# Side-chain edits in a nanobody directed at a bacterial NIPSNAP domain protein

The target is a bacterial NIPSNAP domain-containing protein.

Target sequence: MSAEVKTLDELAVGRTVELKIYQVKDGRWSEFLRCWRAVAALRQAAGFCIDFAVADVPGRRFIWAVSTASDFTEENVKYLSGDDRRAANVISDFIERFEIPKVIEIPIAPKNDGRP

Starting nanobody (the binder), numbered sequentially along its chain: QVQLQESGGGLVQAGGSLRLSCAVSGSLSNIIYVDWYRQAPGKQRELVASLLRDGSTKYADSVKGRFTITRDNAKNTVYLQMNSLKPEDTAVYYCHAANLFRSAYTTYGEYWGQGTQVTVSS

All structures here are computed, and the effect of each edit is inferred from those predictions rather than measured.

1. The first variant combines p.Tyr108Trp and p.Glu110Arg in CDR3. Tyr108 lies against target Glu18, Asn76, Leu80 and Ile100 and hydrogen-bonds to Lys20, while Glu110 forms a salt bridge with target Arg85 and touches Phe98. The variant is predicted to bind worse than its parent, the starting design, and cannot be placed reliably on the target. Losing the tyrosine hydroxyl or putting a positive charge near Arg85 could each be responsible.

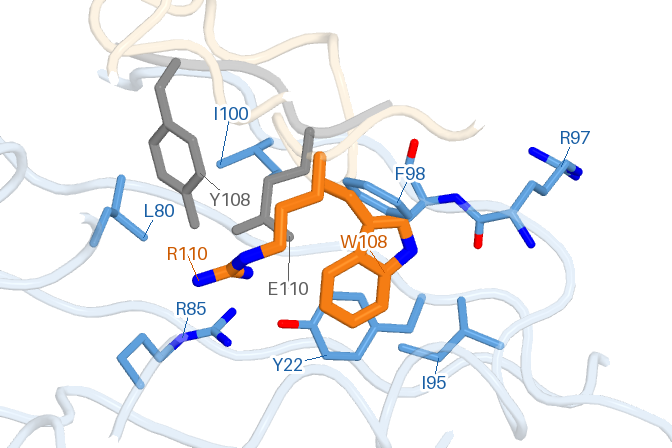
Edits p.Tyr108Trp and p.Glu110Arg overlaid on the parent's pose near target Tyr22, Leu80, Arg85 and Phe98, with old side chains gray, new ones orange and target residues blue. These views use one predicted model apiece and draw its polar contacts as dashes; the description keeps to bonds found in a majority of the models.

2. The edit p.Thr107Arg replaces a CDR3 threonine that hydrogen-bonds to target Glu18 and rests on Phe72 and Lys102. In the model, it renders the binder less sticky toward the target. No dependable pose emerges, so the contacts offer no explanation.

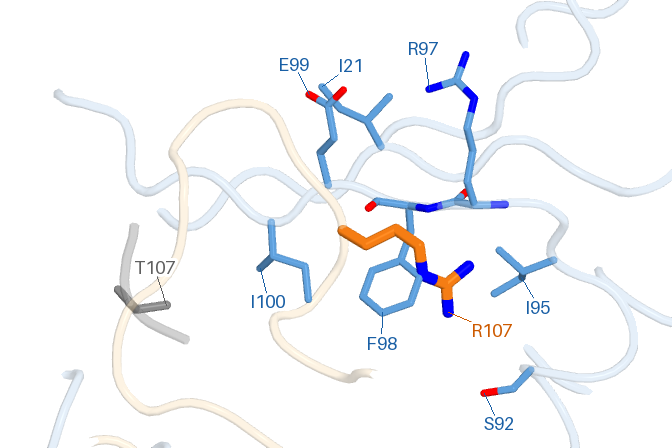
Edit p.Thr107Arg overlaid on the parent's pose, with target Ile95, Phe98, Glu99 and Ile100.

3. Next, p.Ala104Glu and p.Thr107Glu add two acids to CDR3. Ala104 only grazes target Lys102, and Thr107 hydrogen-bonds to target Glu18. Provided both edits are present, the binder's hold is expected to loosen. The pose is uncertain, but a carboxylate at 107 may be repelled by Glu18.

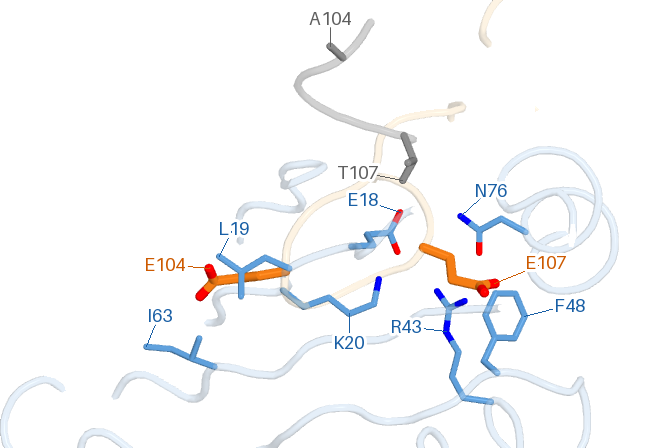
Edits p.Ala104Glu and p.Thr107Glu overlaid on the parent's pose, with target Glu18, Lys20 and Arg43.

4. The edits p.Ala104Pro and p.Thr106Gly alter the alanine near target Lys102 and a threonine that hydrogen-bonds to the backbone of target Ile100. As for this pair, the binder ends up with about the same predicted binding, and the parent is retained. Neither new residue makes a stable contact, and binder Tyr37, Tyr105 and Glu110 lose contacts with target Asn89, Lys102 and Phe98, respectively. Neither original side chain appears essential.

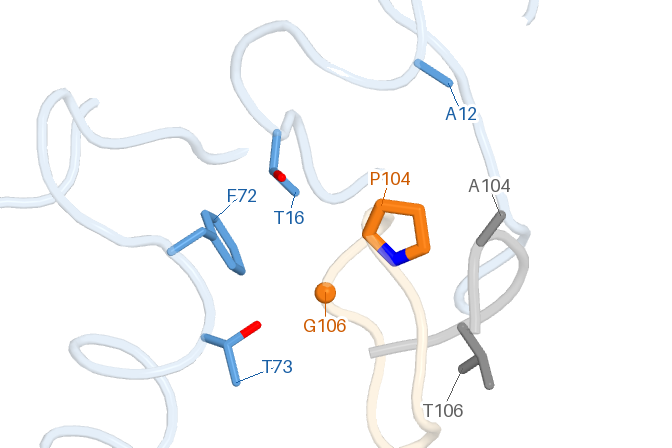
Edits p.Ala104Pro and p.Thr106Gly, with the parent overlaid on the new pose near target Thr16, Phe72 and Thr73.

5. The edits p.Leu52Asp and p.Leu100Gln make two leucines polar. Leu52, in CDR2, brushes target Arg86, while Leu100, in CDR3, sits against Thr73 and Val77 on a target helix. The variant is predicted to bind far worse and has no reliable pose. Glutamine may suit the nonpolar Val77 poorly, although the aspartate could matter as much.

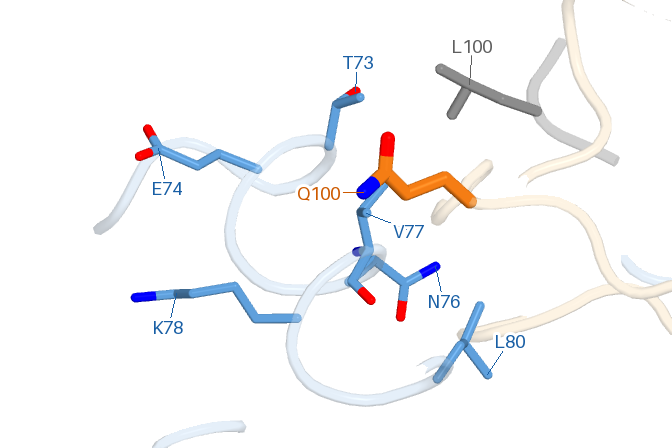
Edit p.Leu100Gln overlaid on the parent's pose, with target Thr73, Asn76 and Val77.

6. In p.Ile32Val with p.Thr107Asp, the residues replaced are a CDR1 isoleucine lying on target Val77 and Leu80 and the threonine bonded to target Glu18. The pair renders the modelled binder less sticky, and its placement is uncertain. Valine offers the helix less nonpolar surface, and an acid at 107 may again conflict with Glu18.

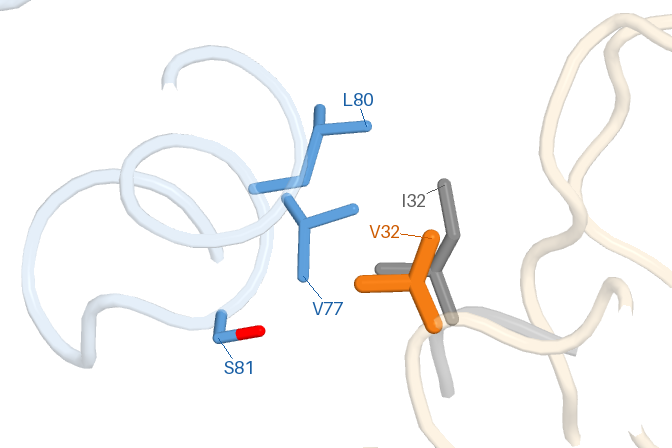
Edit p.Ile32Val, with target Val77, Leu80 and Ser81.

7. The edits p.Ala104Gly and p.Glu110Trp remove the methyl group near target Lys102 and the acid paired with target Arg85. With both present, the binder's hold is predicted to tighten, and the variant becomes the parent. Gly104 still only grazes Lys102, but Trp110 packs against target Tyr22, Phe98 and Ile100. Binder Thr107 also gains hydrogen bonds to the Ile100 backbone as Thr106 loses its own. Covering this hydrophobic patch plausibly outweighs the lost salt bridge, though the glycine may contribute.

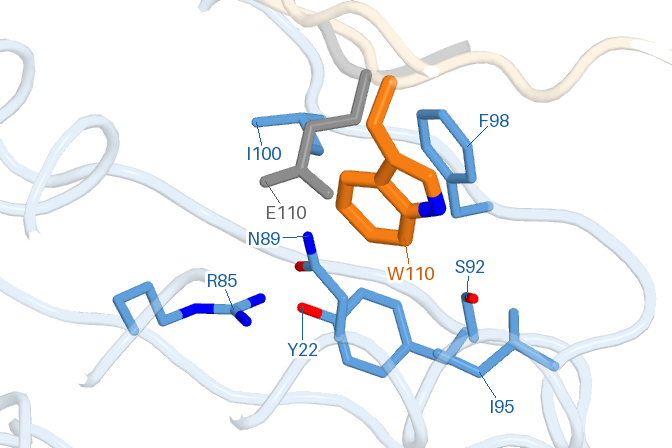
Edit p.Glu110Trp, with target Tyr22, Arg85, Phe98 and Ile100.

8. The next variant carries p.Leu52Ala and p.Tyr105Trp. Leu52 lightly touches target Ser81 and Arg86. Tyr105, in CDR3, hydrogen-bonds to target Glu99, rests on Glu99 and Pro101, and pairs its backbone with that of Lys102. The binder ends up with far worse predicted binding. Ala52 has no lasting contact, Trp105 only skims Lys102, and binder Ile32 leaves target Val77. The larger ring, lacking a hydroxyl, may be unable to sit as tyrosine does, but its effect cannot be separated from the alanine's.

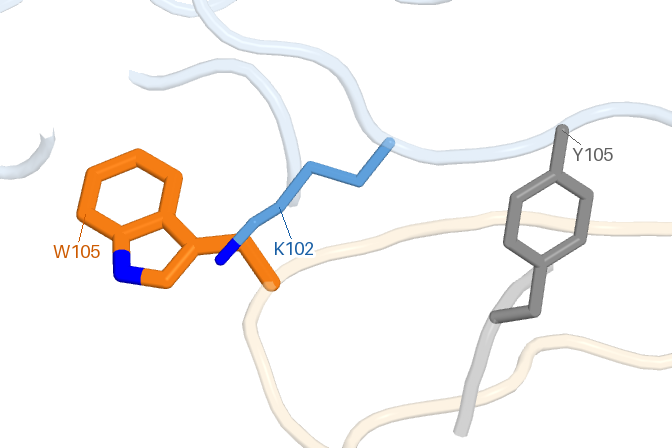
Edit p.Tyr105Trp, with the parent overlaid on the new pose near target Lys102.

9. The edits p.Tyr33Gln and p.Leu52Phe both lie near target Arg86. Tyr33, in CDR1, packs against that arginine and target Leu80, whereas Leu52 meets it only lightly. The variant is expected to bind far worse, and no trustworthy pose is found. Glutamine lacks a flat ring to lay against these side chains, and phenylalanine may fit poorly at 52.

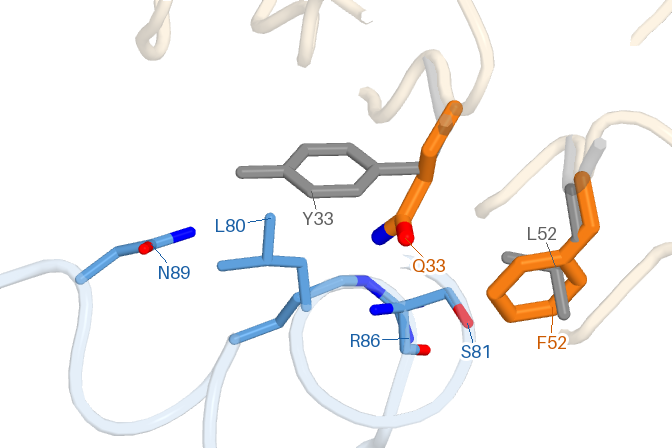
Edits p.Tyr33Gln and p.Leu52Phe overlaid on the parent's pose, with target Leu80, Ser81 and Arg86.

10. The edits p.Tyr108Ile and p.Trp110Ser replace two CDR3 aromatics. Tyr108 contacts target Glu18, Lys20, Leu80 and Ile100, and Trp110 covers target Tyr22, Phe98 and Ile100. Together the edits render the binder far less sticky in the prediction. The pose is unreliable, but the smaller residues presumably leave much of this surface uncovered and cannot preserve the bond to Lys20.

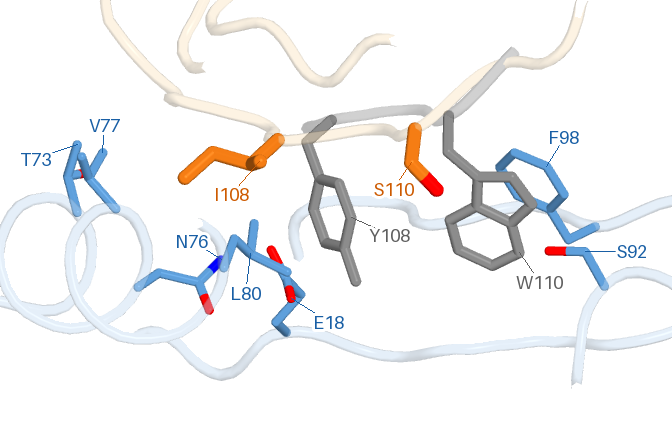
Edits p.Tyr108Ile and p.Trp110Ser, with target Glu18, Leu80 and Phe98.

11. The single edit p.Leu52Tyr enlarges the residue at the edge of target Ser81 and Arg86. Provided it is present, the binder's hold is predicted to loosen. Tyr52 packs on both residues and hydrogen-bonds to target Asp83 and Arg86, and binder Thr106 regains its bond to target Ile100, but binder Ile32 loses target Val77. The ring may shift the binder on the helix, although the contacts do not clearly explain the result.

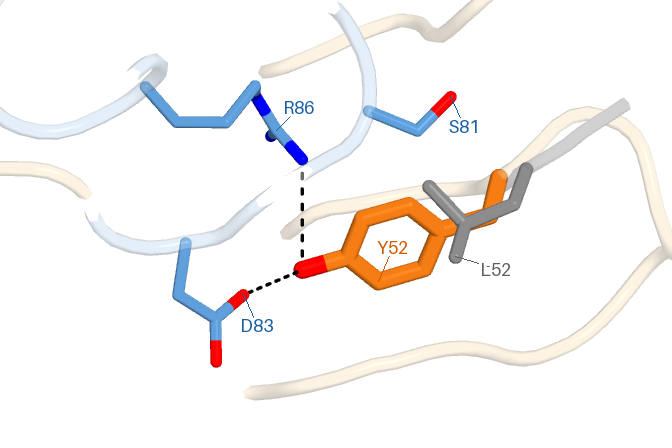
Edit p.Leu52Tyr, with target Ser81, Asp83 and Arg86.

12. The edits p.Tyr33Pro and p.Tyr105Leu replace one tyrosine lying on target Leu80 and Arg86 and another lying on target Glu99 and Pro101. As for this variant, computed binding ends up far worse, with no dependable pose. Two separate sites lose an aromatic ring, and proline also constrains the CDR1 backbone, so several causes are plausible.

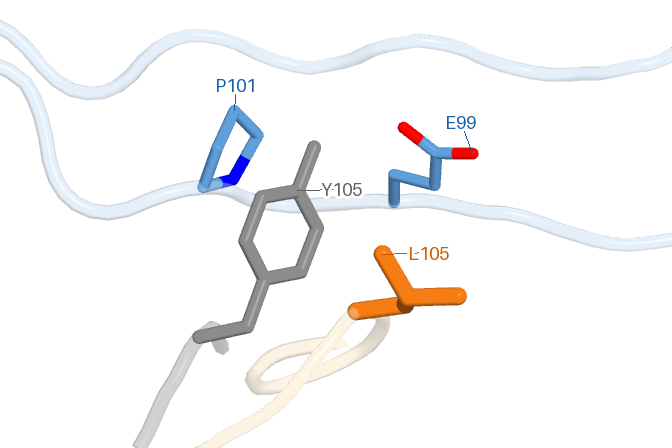
Edit p.Tyr105Leu overlaid on the parent's pose, with target Glu99 and Pro101.

13. The edit p.Thr106Met changes a residue that, in this parent, has only glancing contact with target Ile100 and Lys102. The variant is predicted to bind better and becomes the parent. Met106 packs along target Phe98, Glu99 and Ile100. Its long, flexible, nonpolar side chain probably reaches surface that threonine cannot, extending the coverage provided by binder Trp110.

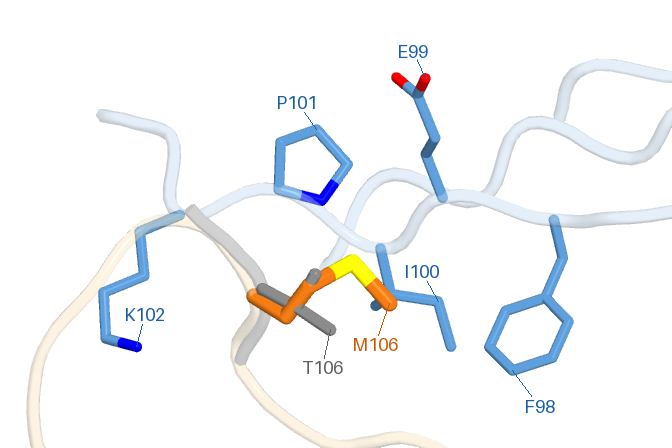
Edit p.Thr106Met, with target Phe98, Glu99 and Ile100.

14. Here p.Asn99Phe accompanies p.Thr107Arg. Asn99, in CDR3, has no consistent target contact, while Thr107 hydrogen-bonds to target Glu18 and the Ile100 backbone and touches Lys102. The pair renders the modelled binder stickier, and both edits are carried forward. Arg107 forms a salt bridge with Glu18, packs on it and on target Pro101 and Lys102, and keeps the backbone pairing with Ile100. Binder Ser103 gains a backbone bond to Lys102, while Phe99 stays out of contact. Charge pairing is a likely contributor, but arginine alone is unfavorable in variant 2, so its value seems to depend on Phe99 or the edits adopted in between.

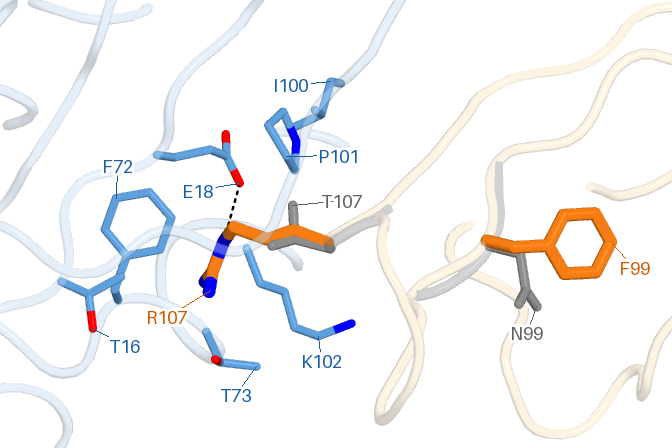
Edits p.Asn99Phe and p.Thr107Arg, with target Glu18, Ile100, Pro101 and Lys102.

15. The edits p.Arg107Tyr and p.Trp110Phe replace the arginine paired with target Glu18 and the tryptophan now covering target Tyr22, Ile95, Phe98 and Ile100. With both present, the predicted hold loosens greatly. Tyr107 lies on target Thr16, Glu18, Phe72 and Lys102, without the salt bridge or the backbone pairing with Ile100. Phe110 keeps Phe98 and Ile100 and adds Leu80, but misses Tyr22 and Ile95. Binder Ser103 and Gly104 also lose their bonds to Lys102. These losses apparently outweigh new hydrogen bonds from binder Tyr108 to target Glu18 and Arg43.

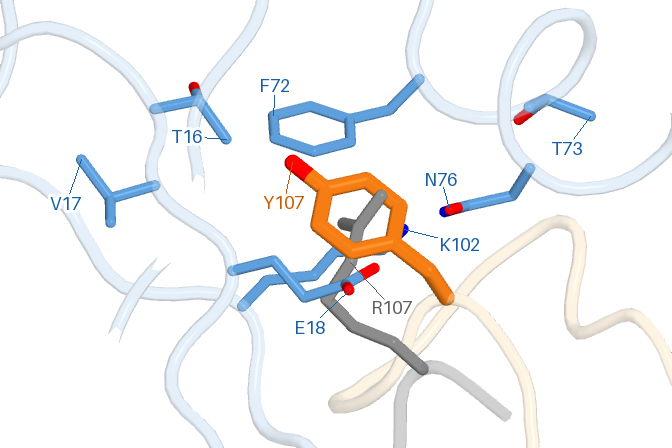
Edit p.Arg107Tyr, with target Thr16, Glu18, Phe72 and Lys102.

16. The edit p.Arg107Leu acts alone on the residue that pairs with target Glu18 and lies along Pro101 and Lys102. The binder ends up with worse predicted binding. Leu107 packs on target Glu18, Ile100 and Lys102 and keeps the backbone pairing, and binder Tyr108 again bonds to target Glu18 and Arg43. However, the salt bridge disappears, as do backbone bonds from binder Phe101, Ser103 and Met106 to Lys102. In this parent, arginine seems both to supply a complementary charge and to help position the loop.

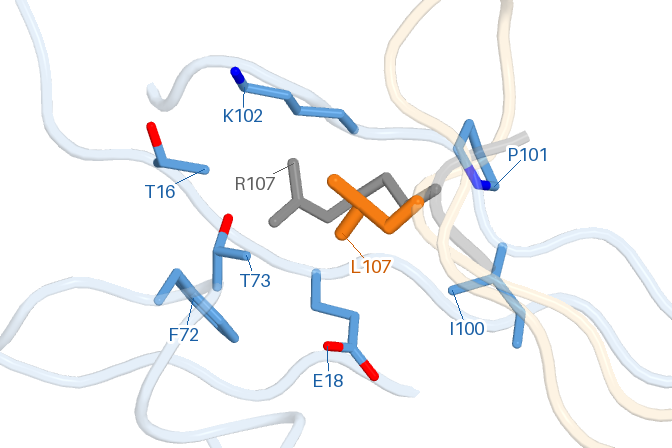
Edit p.Arg107Leu, with target Glu18, Ile100 and Lys102.

17. The edits p.Ser50Phe and p.Leu52Ile fall in CDR2, where Ser50 hydrogen-bonds to target Arg86 and Leu52 brushes target Ser81 and Arg86. The variant is predicted to bind far worse. Phe50 packs on Arg86 without a hydrogen bond, and Ile52 takes up contact with Ser81 as binder Ile32 loses it. Contacts in CDR3 also shift. A bulky nonpolar ring probably suits the charged end of Arg86 less well than a hydroxyl, although the isoleucine may share responsibility.

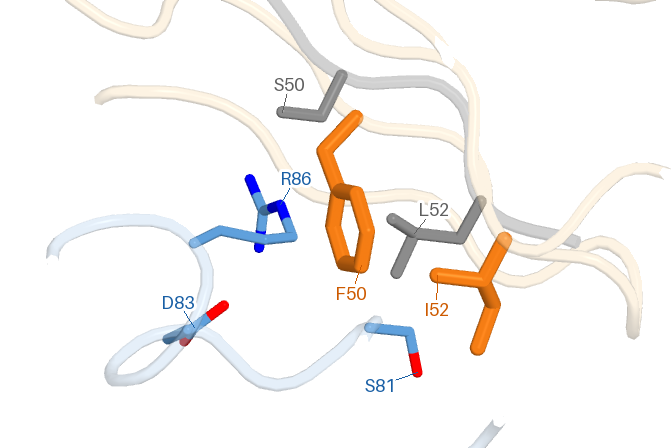
Edits p.Ser50Phe and p.Leu52Ile, with target Ser81, Asp83 and Arg86.

The best design is variant 14, which carries p.Asn99Phe, p.Ala104Gly, p.Thr106Met, p.Thr107Arg and p.Glu110Trp, all in CDR3. It is predicted to bind far better than the starting design, and its interface is modelled with confidence.

Final sequence: QVQLQESGGGLVQAGGSLRLSCAVSGSLSNIIYVDWYRQAPGKQRELVASLLRDGSTKYADSVKGRFTITRDNAKNTVYLQMNSLKPEDTAVYYCHAAFLFRSGYMRYGWYWGQGTQVTVSS

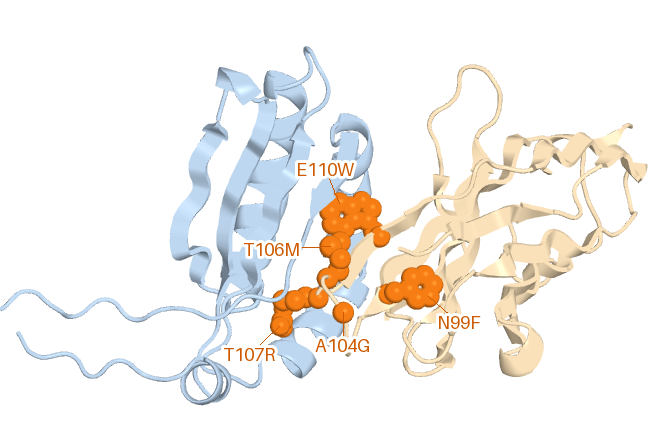
The final complex, with the target pale blue, the binder pale orange and the side chains that differ from the start shown as orange spheres.

The predictions favor a binder that covers the target's hydrophobic patch at Tyr22, Ile95, Phe98 and Ile100, with tryptophan at 110 and methionine alongside at 106. They also favor a CDR3 backbone that hydrogen-bonds to target Ile100 and Lys102, flanked by Tyr105 on target Glu99 and Pro101 and by Tyr108 reaching target Lys20. Once the other adopted edits are present, arginine at 107 is the preferred partner for target Glu18.

On the target's helices, the favored contacts are those of the starting design. Binder Ile32, Tyr33 and Leu100 provide nonpolar packing around target Val77 and Leu80. Binder Asp35 and Ser50 give target Arg86 an acid and a hydroxyl, while binder Lys58 and Arg45 pair with target Asp83 and Asp93, although these salt bridges are never edited.

The predictions disfavor acids at 107, smaller residues in place of Trp110, bulk at 50, and replacement of Leu52 or the tyrosines at 33, 105 and 108. Most of these cautions rest on paired edits, often with uncertain poses, and are therefore less secure than the single-edit preferences for Met106 over threonine, Arg107 over leucine and Leu52 over tyrosine.